# Substitutions in a nanobody modelled against a Nocardioides DUF1905 protein

The starting design is a nanobody (VHH) that sits against strands and loops of a DUF1905 domain-containing protein from Nocardioides, using all three CDRs and part of its framework. Structures and binding outcomes alike are predictions from a modelled interface, not measurements.

Target sequence: MESAAAGGEPDGGGTWEFEAEPWPYETGSWVFVTLPEDVDEEVRLLSGPRRGFGSVRVEVSCGSSTWSTSVFPSADGFVLPLKAAVRRAELLEVGSPARFTLRLL

Starting design: QVQLQESGGGLVQAGGSLRLSCTYSGQISRILSLGWFRQAPGKERETVATIMVPIDYTQYADAVKGRFTISRDNAKDTVYLEMNSLKPEDTAVYYCASWLLNGRRDEFDNWGQGTQVTVSS

Backbone model:
Amino acid sequence: MESAAAGGEPDGGGTWEFEAEPWPYETGSWVFVTLPEDVDEEVRLLSGPRRGFGSVRVEVSCGSSTWSTSVFPSADGFVLPLKAAVRRAELLEVGSPARFTLRLL
Amino acid sequence: QVQLQESGGGLVQAGGSLRLSCTYSGQISRILSLGWFRQAPGKERETVATIMVPIDYTQYADAVKGRFTISRDNAKDTVYLEMNSLKPEDTAVYYCASWLLNGRRDEFDNWGQGTQVTVSS
């Protein structure tokens, strides 16, 4: 039965799949998703102590797009910024859940 | 590009206070995080405090919690480090730095030139 093992099949780096709803910062200049609590906790554990700006480098996939970026700490957990090119390519909309795959780099 | 300029460093006696300022300009809409870092002679540069600009989320190094406060004034494009109860071990060059998003160098750091803080006993 392969259906329920979302995320947690890492071989040397941690990889997760999750759904999250994009949300805008202020007037929509920046759009983010917040990592679900279980993904957030595992990213914190596997990435170790916070250094630099407190961010964690990741590779992200959504639909046909794959890109490298970082997740950043917030009061509600790590947040993932969604760049405009990806939002256009994958038709990501504020308020509409989308499915992401995130891998530690 | 983002340009950063620190000011406000100087000599202060232990127990005193200083406020550092860092003015940023250029492609400032790309700034996701701002921070203060420090480097004492013979030591590696270390994080002092950071702020995630879109949501004003702050983090502090353990050594400065309760004594230092990072804040920003969005109208002046300036980030501050309010330093209270200063100790000789706070002596270092303090750097302002930014983390930029939406480019080929999303891990690219822009750094100021630094400002010296010296705390005498």

Numbering is sequential along each chain, without an antibody scheme. Binder L32, M52, P54, W99 and L101 cover a largely aromatic target surface of Y25, W30, F32, F72, V79 and P81. Target F53, in a loop, lies among binder S33, F37, T50 and W99. Binder I55, Y57 and Q59 meet target P73 to A75, and binder E107 forms a salt bridge with target R57.

Each mutant is made from and compared with the reference, the best design so far. Its substitutions carry forward only if it becomes the reference.

1. S33Y is expected to reduce affinity. The small binder serine rests against target F53, whereas the mutant cannot be placed with confidence. A rigid ring may fit poorly in this space.

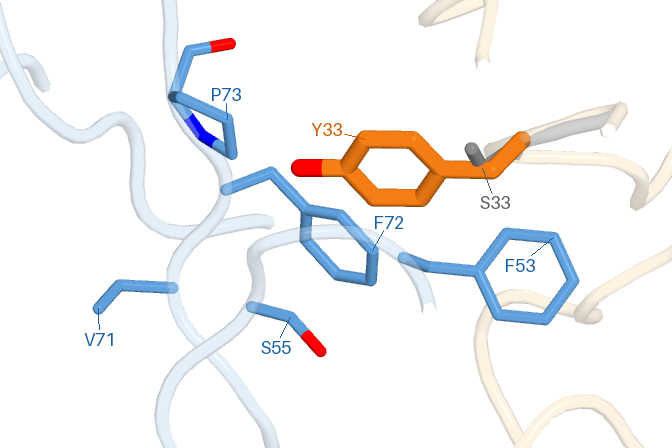
S33Y laid onto the earlier pose near target F53 and F72, with the old side chain gray, the new one orange and target residues blue. These views use one predicted model apiece and draw its polar contacts as dashes; the discussion ignores those that don't recur across predictions.

2. For L32R/L34Q/P54G, the prediction is reduced affinity. In the reference, binder L32 contacts target W30, F32 and F72, while binder P54 contacts Y25 and F32. The mutant's pose is uncertain, but a charge in this nonpolar patch and a more flexible CDR2 are both plausible costs.

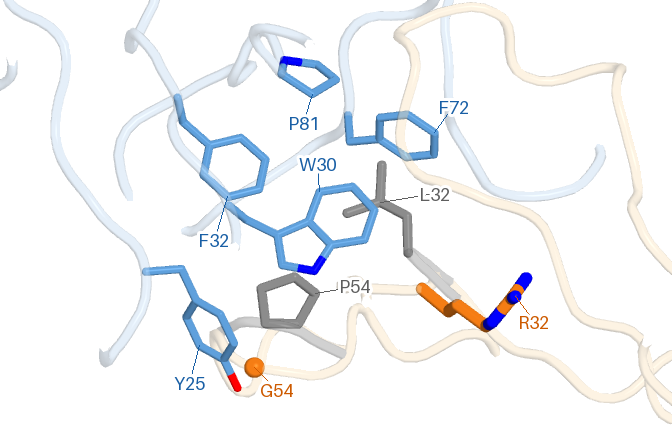
L32R and P54G overlaid on the earlier pose, with target Y25, W30, F32 and F72.

3. S29F/Y57M is expected to reduce affinity and yields no reliable pose. Binder S29 only grazes target W30, but binder Y57 lies along P73, S74 and A75. Losing that flat ring may matter, although the two substitutions cannot be separated.

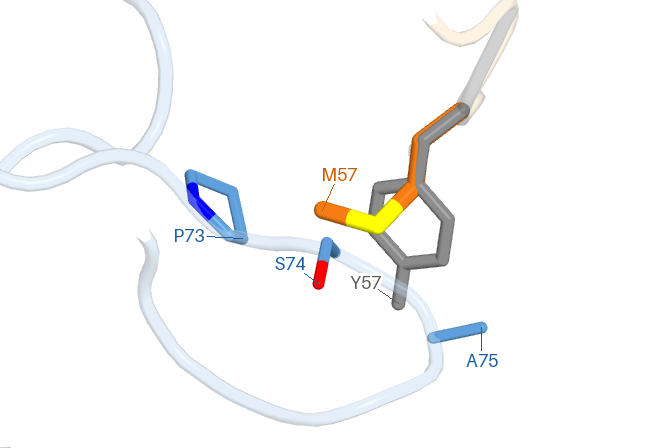
Y57M overlaid on the earlier pose, with target P73, S74 and A75.

4. With P54M/Y57W/E107Q, predicted affinity falls. The mutant enlarges two CDR2 contact residues and removes the charge that pairs with target R57. Any of these could contribute, and no dependable pose distinguishes them.

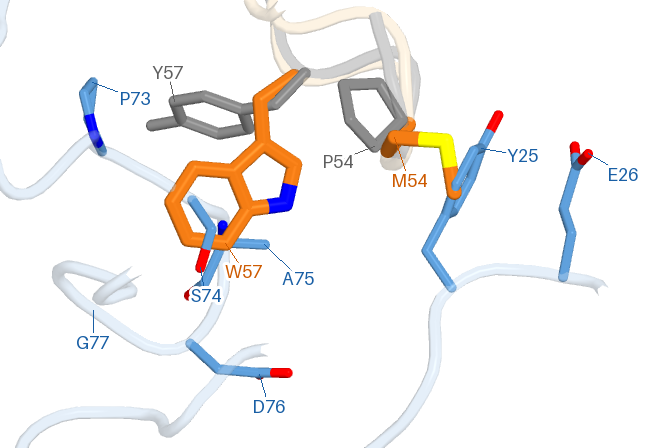
Y57W and P54M overlaid on the earlier pose, with target Y25 and P73 to G77.

5. L101Y is expected to enhance affinity and becomes the reference. The tyrosine keeps the leucine's contacts with target W30 and P81, reaches K83 and hydrogen-bonds to its backbone. A ring with a polar tip appears to suit this border between nonpolar side chains and accessible backbone.

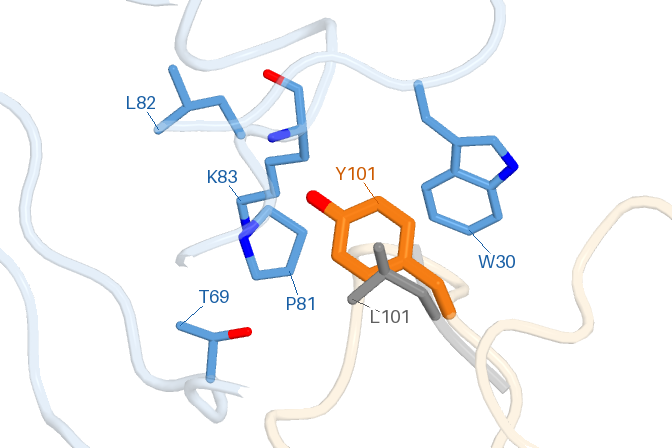
L101Y with target W30, P81 and K83.

6. L32S/Y101F is expected to reduce affinity sharply, and its placement is unresolved. Serine offers little surface to target W30, F32 and F72, and phenylalanine lacks the hydroxyl for bonding to the K83 backbone. Both losses may contribute.

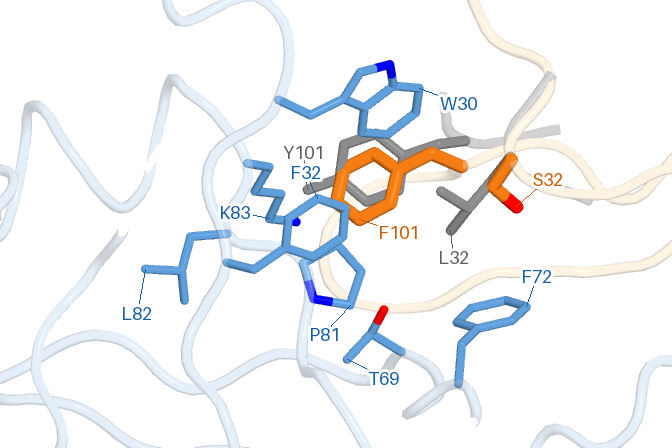
Y101F and L32S overlaid on the earlier pose, with target W30, F32, F72 and K83.

7. L34F/Y101F lowers predicted affinity. Binder position 34 stays marginal to target F53. Binder F101 retains W30, P81 and K83 and adds L82, but loses the hydrogen bond. This suggests a role for the hydroxyl, though an effect of L34F within the nanobody is not excluded.

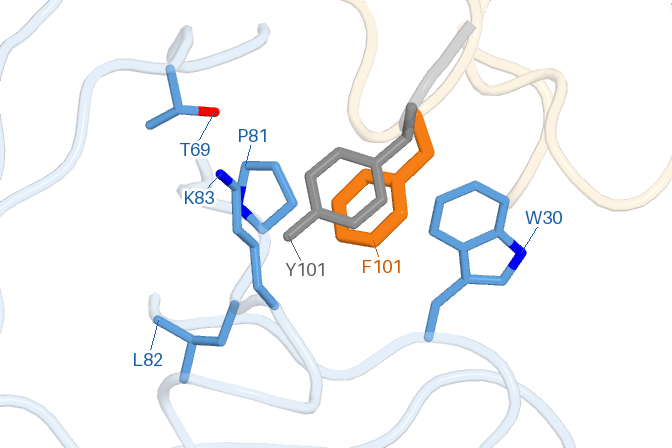
Y101F with target W30, P81, L82 and K83.

8. For S33M/M52F/W99F, reduced affinity is expected. Binder F52 keeps the methionine's partners, but M33 shifts from target F53 to F72, and binder F99 also gives up F53. Although binder T47 and Q59 pick up F53, F37 loses both G52 and F53, and T47 loses its hydrogen bond to G52. A looser framework hold on this target loop may be the cost.

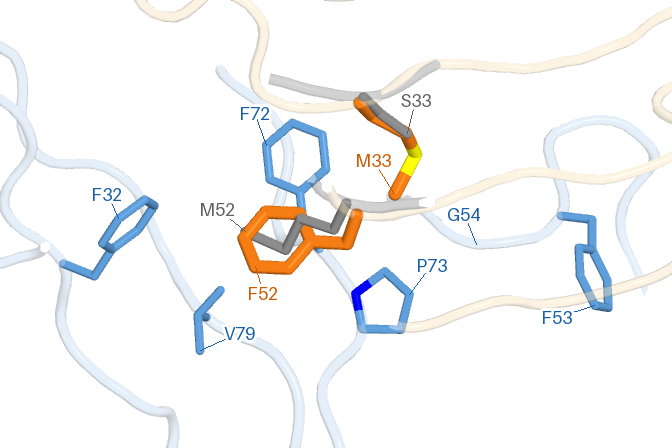
M52F and S33M with target F32, F53, F72 and V79.

9. R105N/D109S brings a large drop in predicted affinity and leaves no trustworthy pose. Binder R105 and D109 only brush target S68 and F53, respectively, so direct contacts do not explain the result.

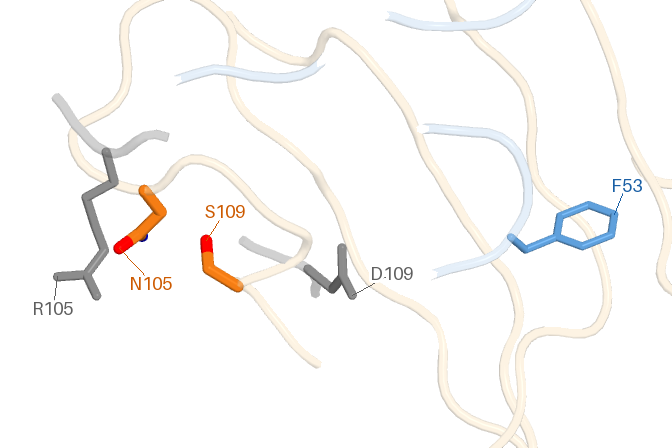
R105N and D109S with target F53.

10. W99F/D106N is expected to reduce affinity. Binder W99 contacts target F53 and F72, and binder D106 lies at the fringe of target R57. A smaller ring or weaker charge attraction could be responsible, but the mutant's pose is too uncertain to tell.

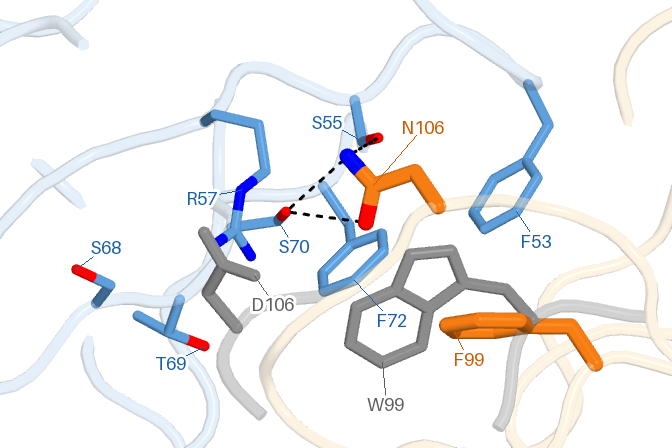
W99F and D106N with target F53, R57, S70 and F72.

11. With S33T, affinity is expected to fall steeply. The substitution adds just a methyl group beside target F53, yet the binder no longer has a confident placement. Branching close to the backbone may be poorly tolerated here.

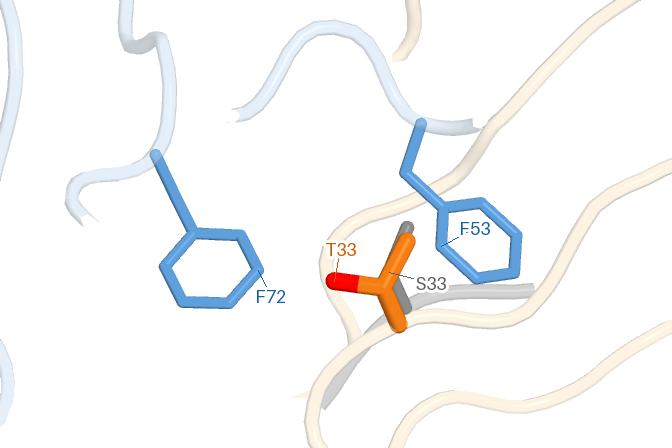
S33T with target F53 and F72.

12. L32M/M52F/I55D is expected to enhance affinity, and all three substitutions enter the reference. Binder M32 keeps target W30, F32 and F72 and adds P81, while binder F52 adds S74. Binder D55 gives up Y25 but hydrogen-bonds to the A75 backbone, which an isoleucine side chain cannot do. Elsewhere, binder Y101 trades K83 for hydrogen bonds to target R87 and the V31 and L82 backbones, and binder P54 loses its hydrogen bond to Y25. Broader packing and new polar contacts may share the credit.

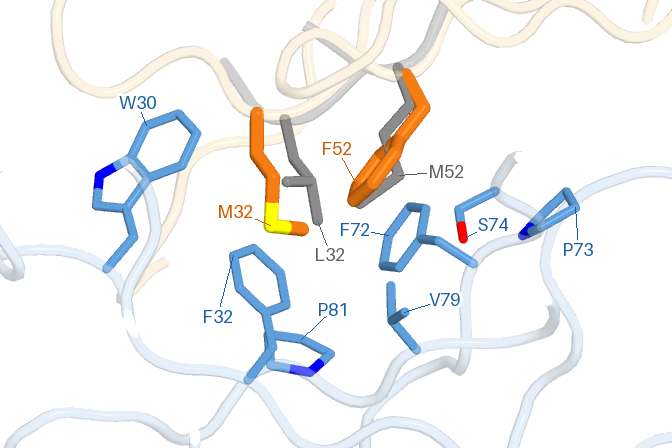
M52F and L32M with target W30, F32, F72, S74 and P81.

13. For M32F/Y57H/D106E, the prediction is reduced affinity. Binder positions 32 and 57 keep their partners. In this reference, binder D106 forms a salt bridge with target R57 and touches T69, whereas the longer glutamate makes no stable contact. Binder Y101 also loses its hydrogen bonds, so the cost may lie partly in polar contacts.

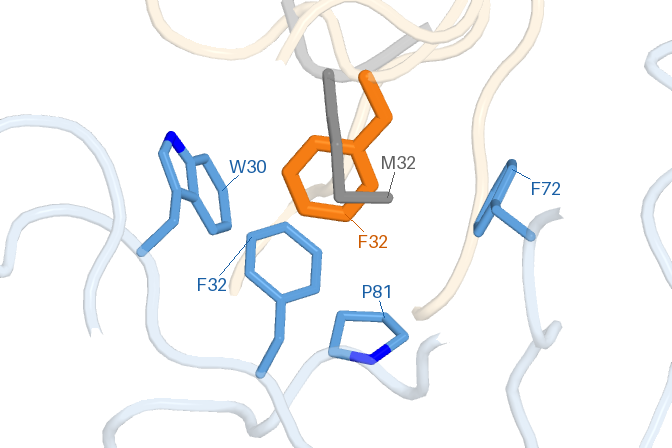
Binder M32F with target W30, F32, F72 and P81.

14. S33M/W99F is expected to enhance affinity, making this mutant the reference. Where binder S33 touches only target F72, the flexible, unbranched methionine spans F53, F72 and P73. Binder F99 exchanges S70 for F53, and binder Q59 gains a hydrogen bond to the F53 backbone, although Y101 loses its bonds to the target backbone. The same pair appears in mutant 8, which lacks L32M/I55D, so its value seems to depend on the surrounding residues.

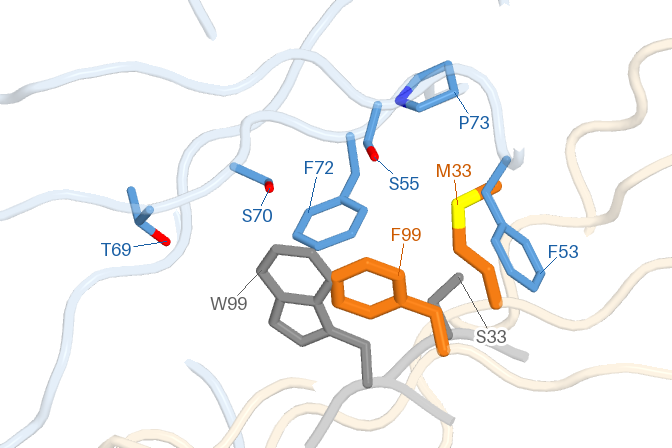
W99F and S33M with target F53, S70, F72 and P73.

15. M32F alone is expected to reduce affinity greatly. The ring keeps target W30, F32 and F72 and even adds P81, but binder P54 loses W30 and binder Q59 loses its hydrogen bond to F53. The rigid side chain may gain local contact by displacing other parts of the interface.

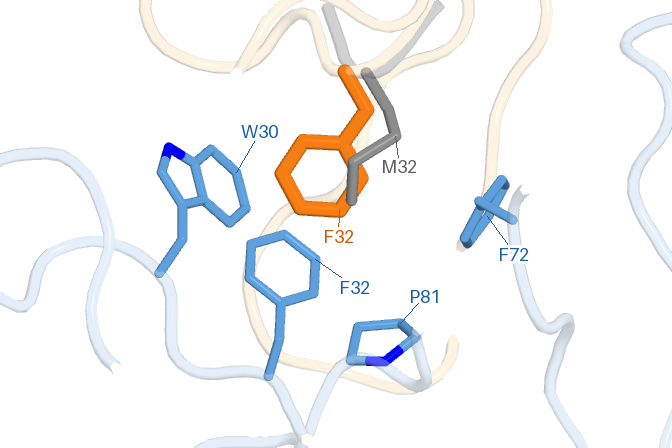
Binder M32F among target W30, F32, F72 and P81.

16. P54L/A97V/G103Y lowers expected affinity. Binder V97 and Y103 make fuller contact with target F53 and K83, respectively, and binder Y101 bonds to T69. However, binder L54 moves from target W30 to F32, while binder F52 loses target F32 and P73. Disturbed CDR2 packing may outweigh the additions.

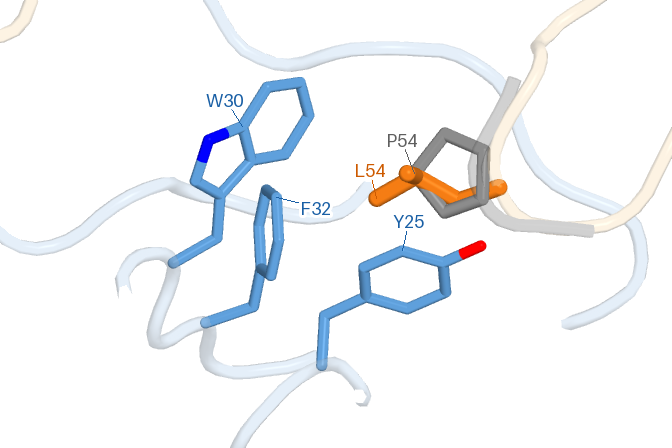
P54L with target Y25, W30 and F32.

17. For Y101H, a large reduction in affinity is expected. The smaller, more polar ring keeps target W30 but loses P81. Target F53 also leaves binder M33 and F37 for T47 and Q59, suggesting that position 101 affects how the whole binder is seated.

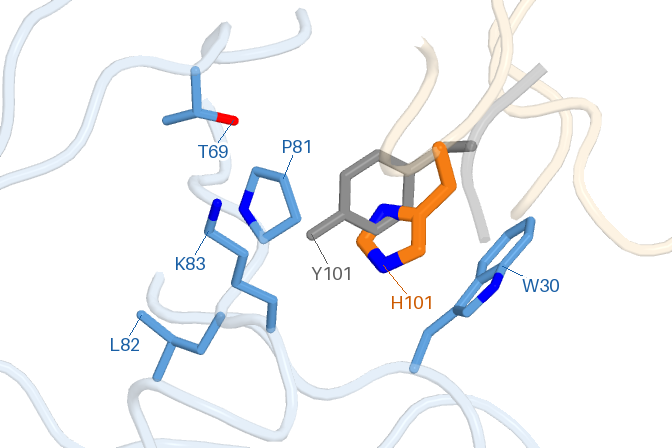
Y101H with target W30, P81 and K83.

18. M32L, a return to the starting residue, is expected to reduce affinity. Leucine keeps target W30 and F72 but misses target F32, and binder P54 loses W30. Methionine's reach and flexibility appear to fit this aromatic cluster better.

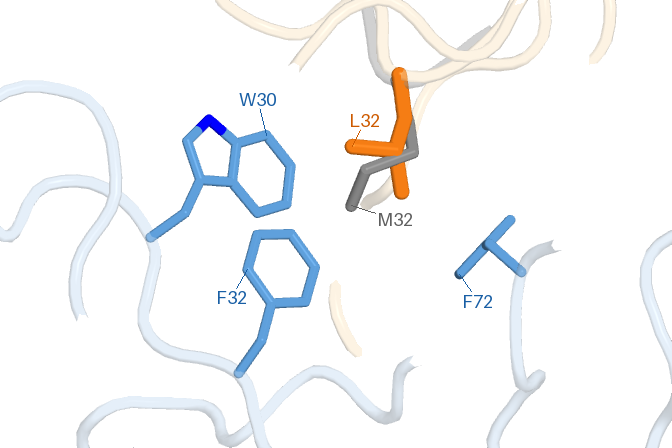
M32L with target W30, F32 and F72.

19. With A97T/Y101P, predicted affinity drops sharply. Binder T97 gains contact with target F53 and binder D106 pairs with R57, but binder P101 loses P81. Binder M33 and F52 also lose P73, and P54 loses W30. Proline may be too short or may distort CDR3, though its effect is not isolated.

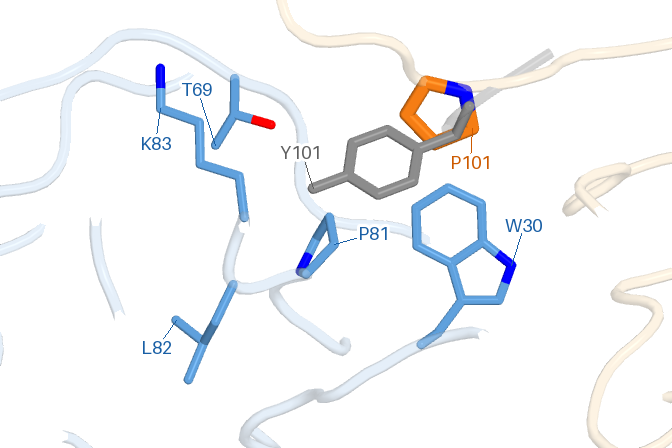
Y101P with target W30, P81 and K83.

The best design overall is mutant 14, which carries L32M/S33M/M52F/I55D/W99F/L101Y. It is expected to have far higher affinity than the starting design, and its interface is modelled with confidence.

Final design: QVQLQESGGGLVQAGGSLRLSCTYSGQISRIMMLGWFRQAPGKERETVATIFVPDDYTQYADAVKGRFTISRDNAKDTVYLEMNSLKPEDTAVYYCASFLYNGRRDEFDNWGQGTQVTVSS

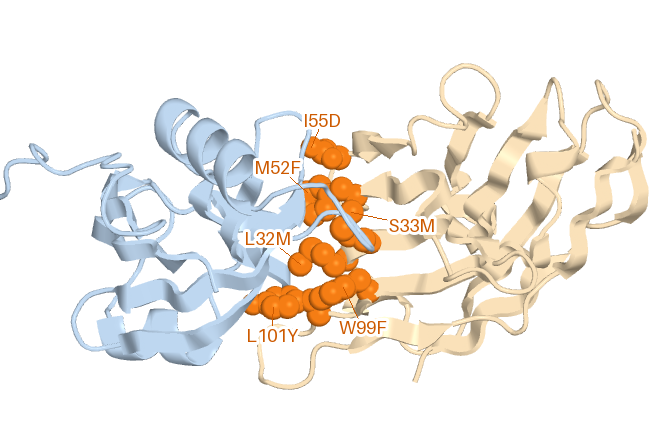
The final complex, with the target pale blue, the binder pale orange and side chains that differ from the start as orange spheres.

The predictions favor a binder that meets this target's aromatic residues with flexible nonpolar side chains and well-placed rings. In CDR1, that means methionine at 32 against target W30, F32 and F72, and methionine at 33, together with binder F99, against target F53 and F72. The 33/99 pair is favored in the company of binder M32, F52 and D55. Position 101 is best served by tyrosine spanning target W30 and P81.

In CDR2, the favored set is proline at 54 against target Y25 and W30, rings at 52 and 57 along target P73 and S74, and hydrogen bonds from D55 and Q59 to the target backbone. Framework F37, T47 and T50 hold the target's G52–F53 loop, while the acidic binder residues E44 and E107 pair with target R51 and R57.

The predictions disfavor phenylalanine or leucine in place of binder M32, tyrosine or threonine at 33, and histidine at 101. Replacing binder P54, Y57 or the charged CDR3 residues is also disfavored, though only combined substitutions support this. An added local contact is not enough when contacts around target W30 or F53 are lost with it.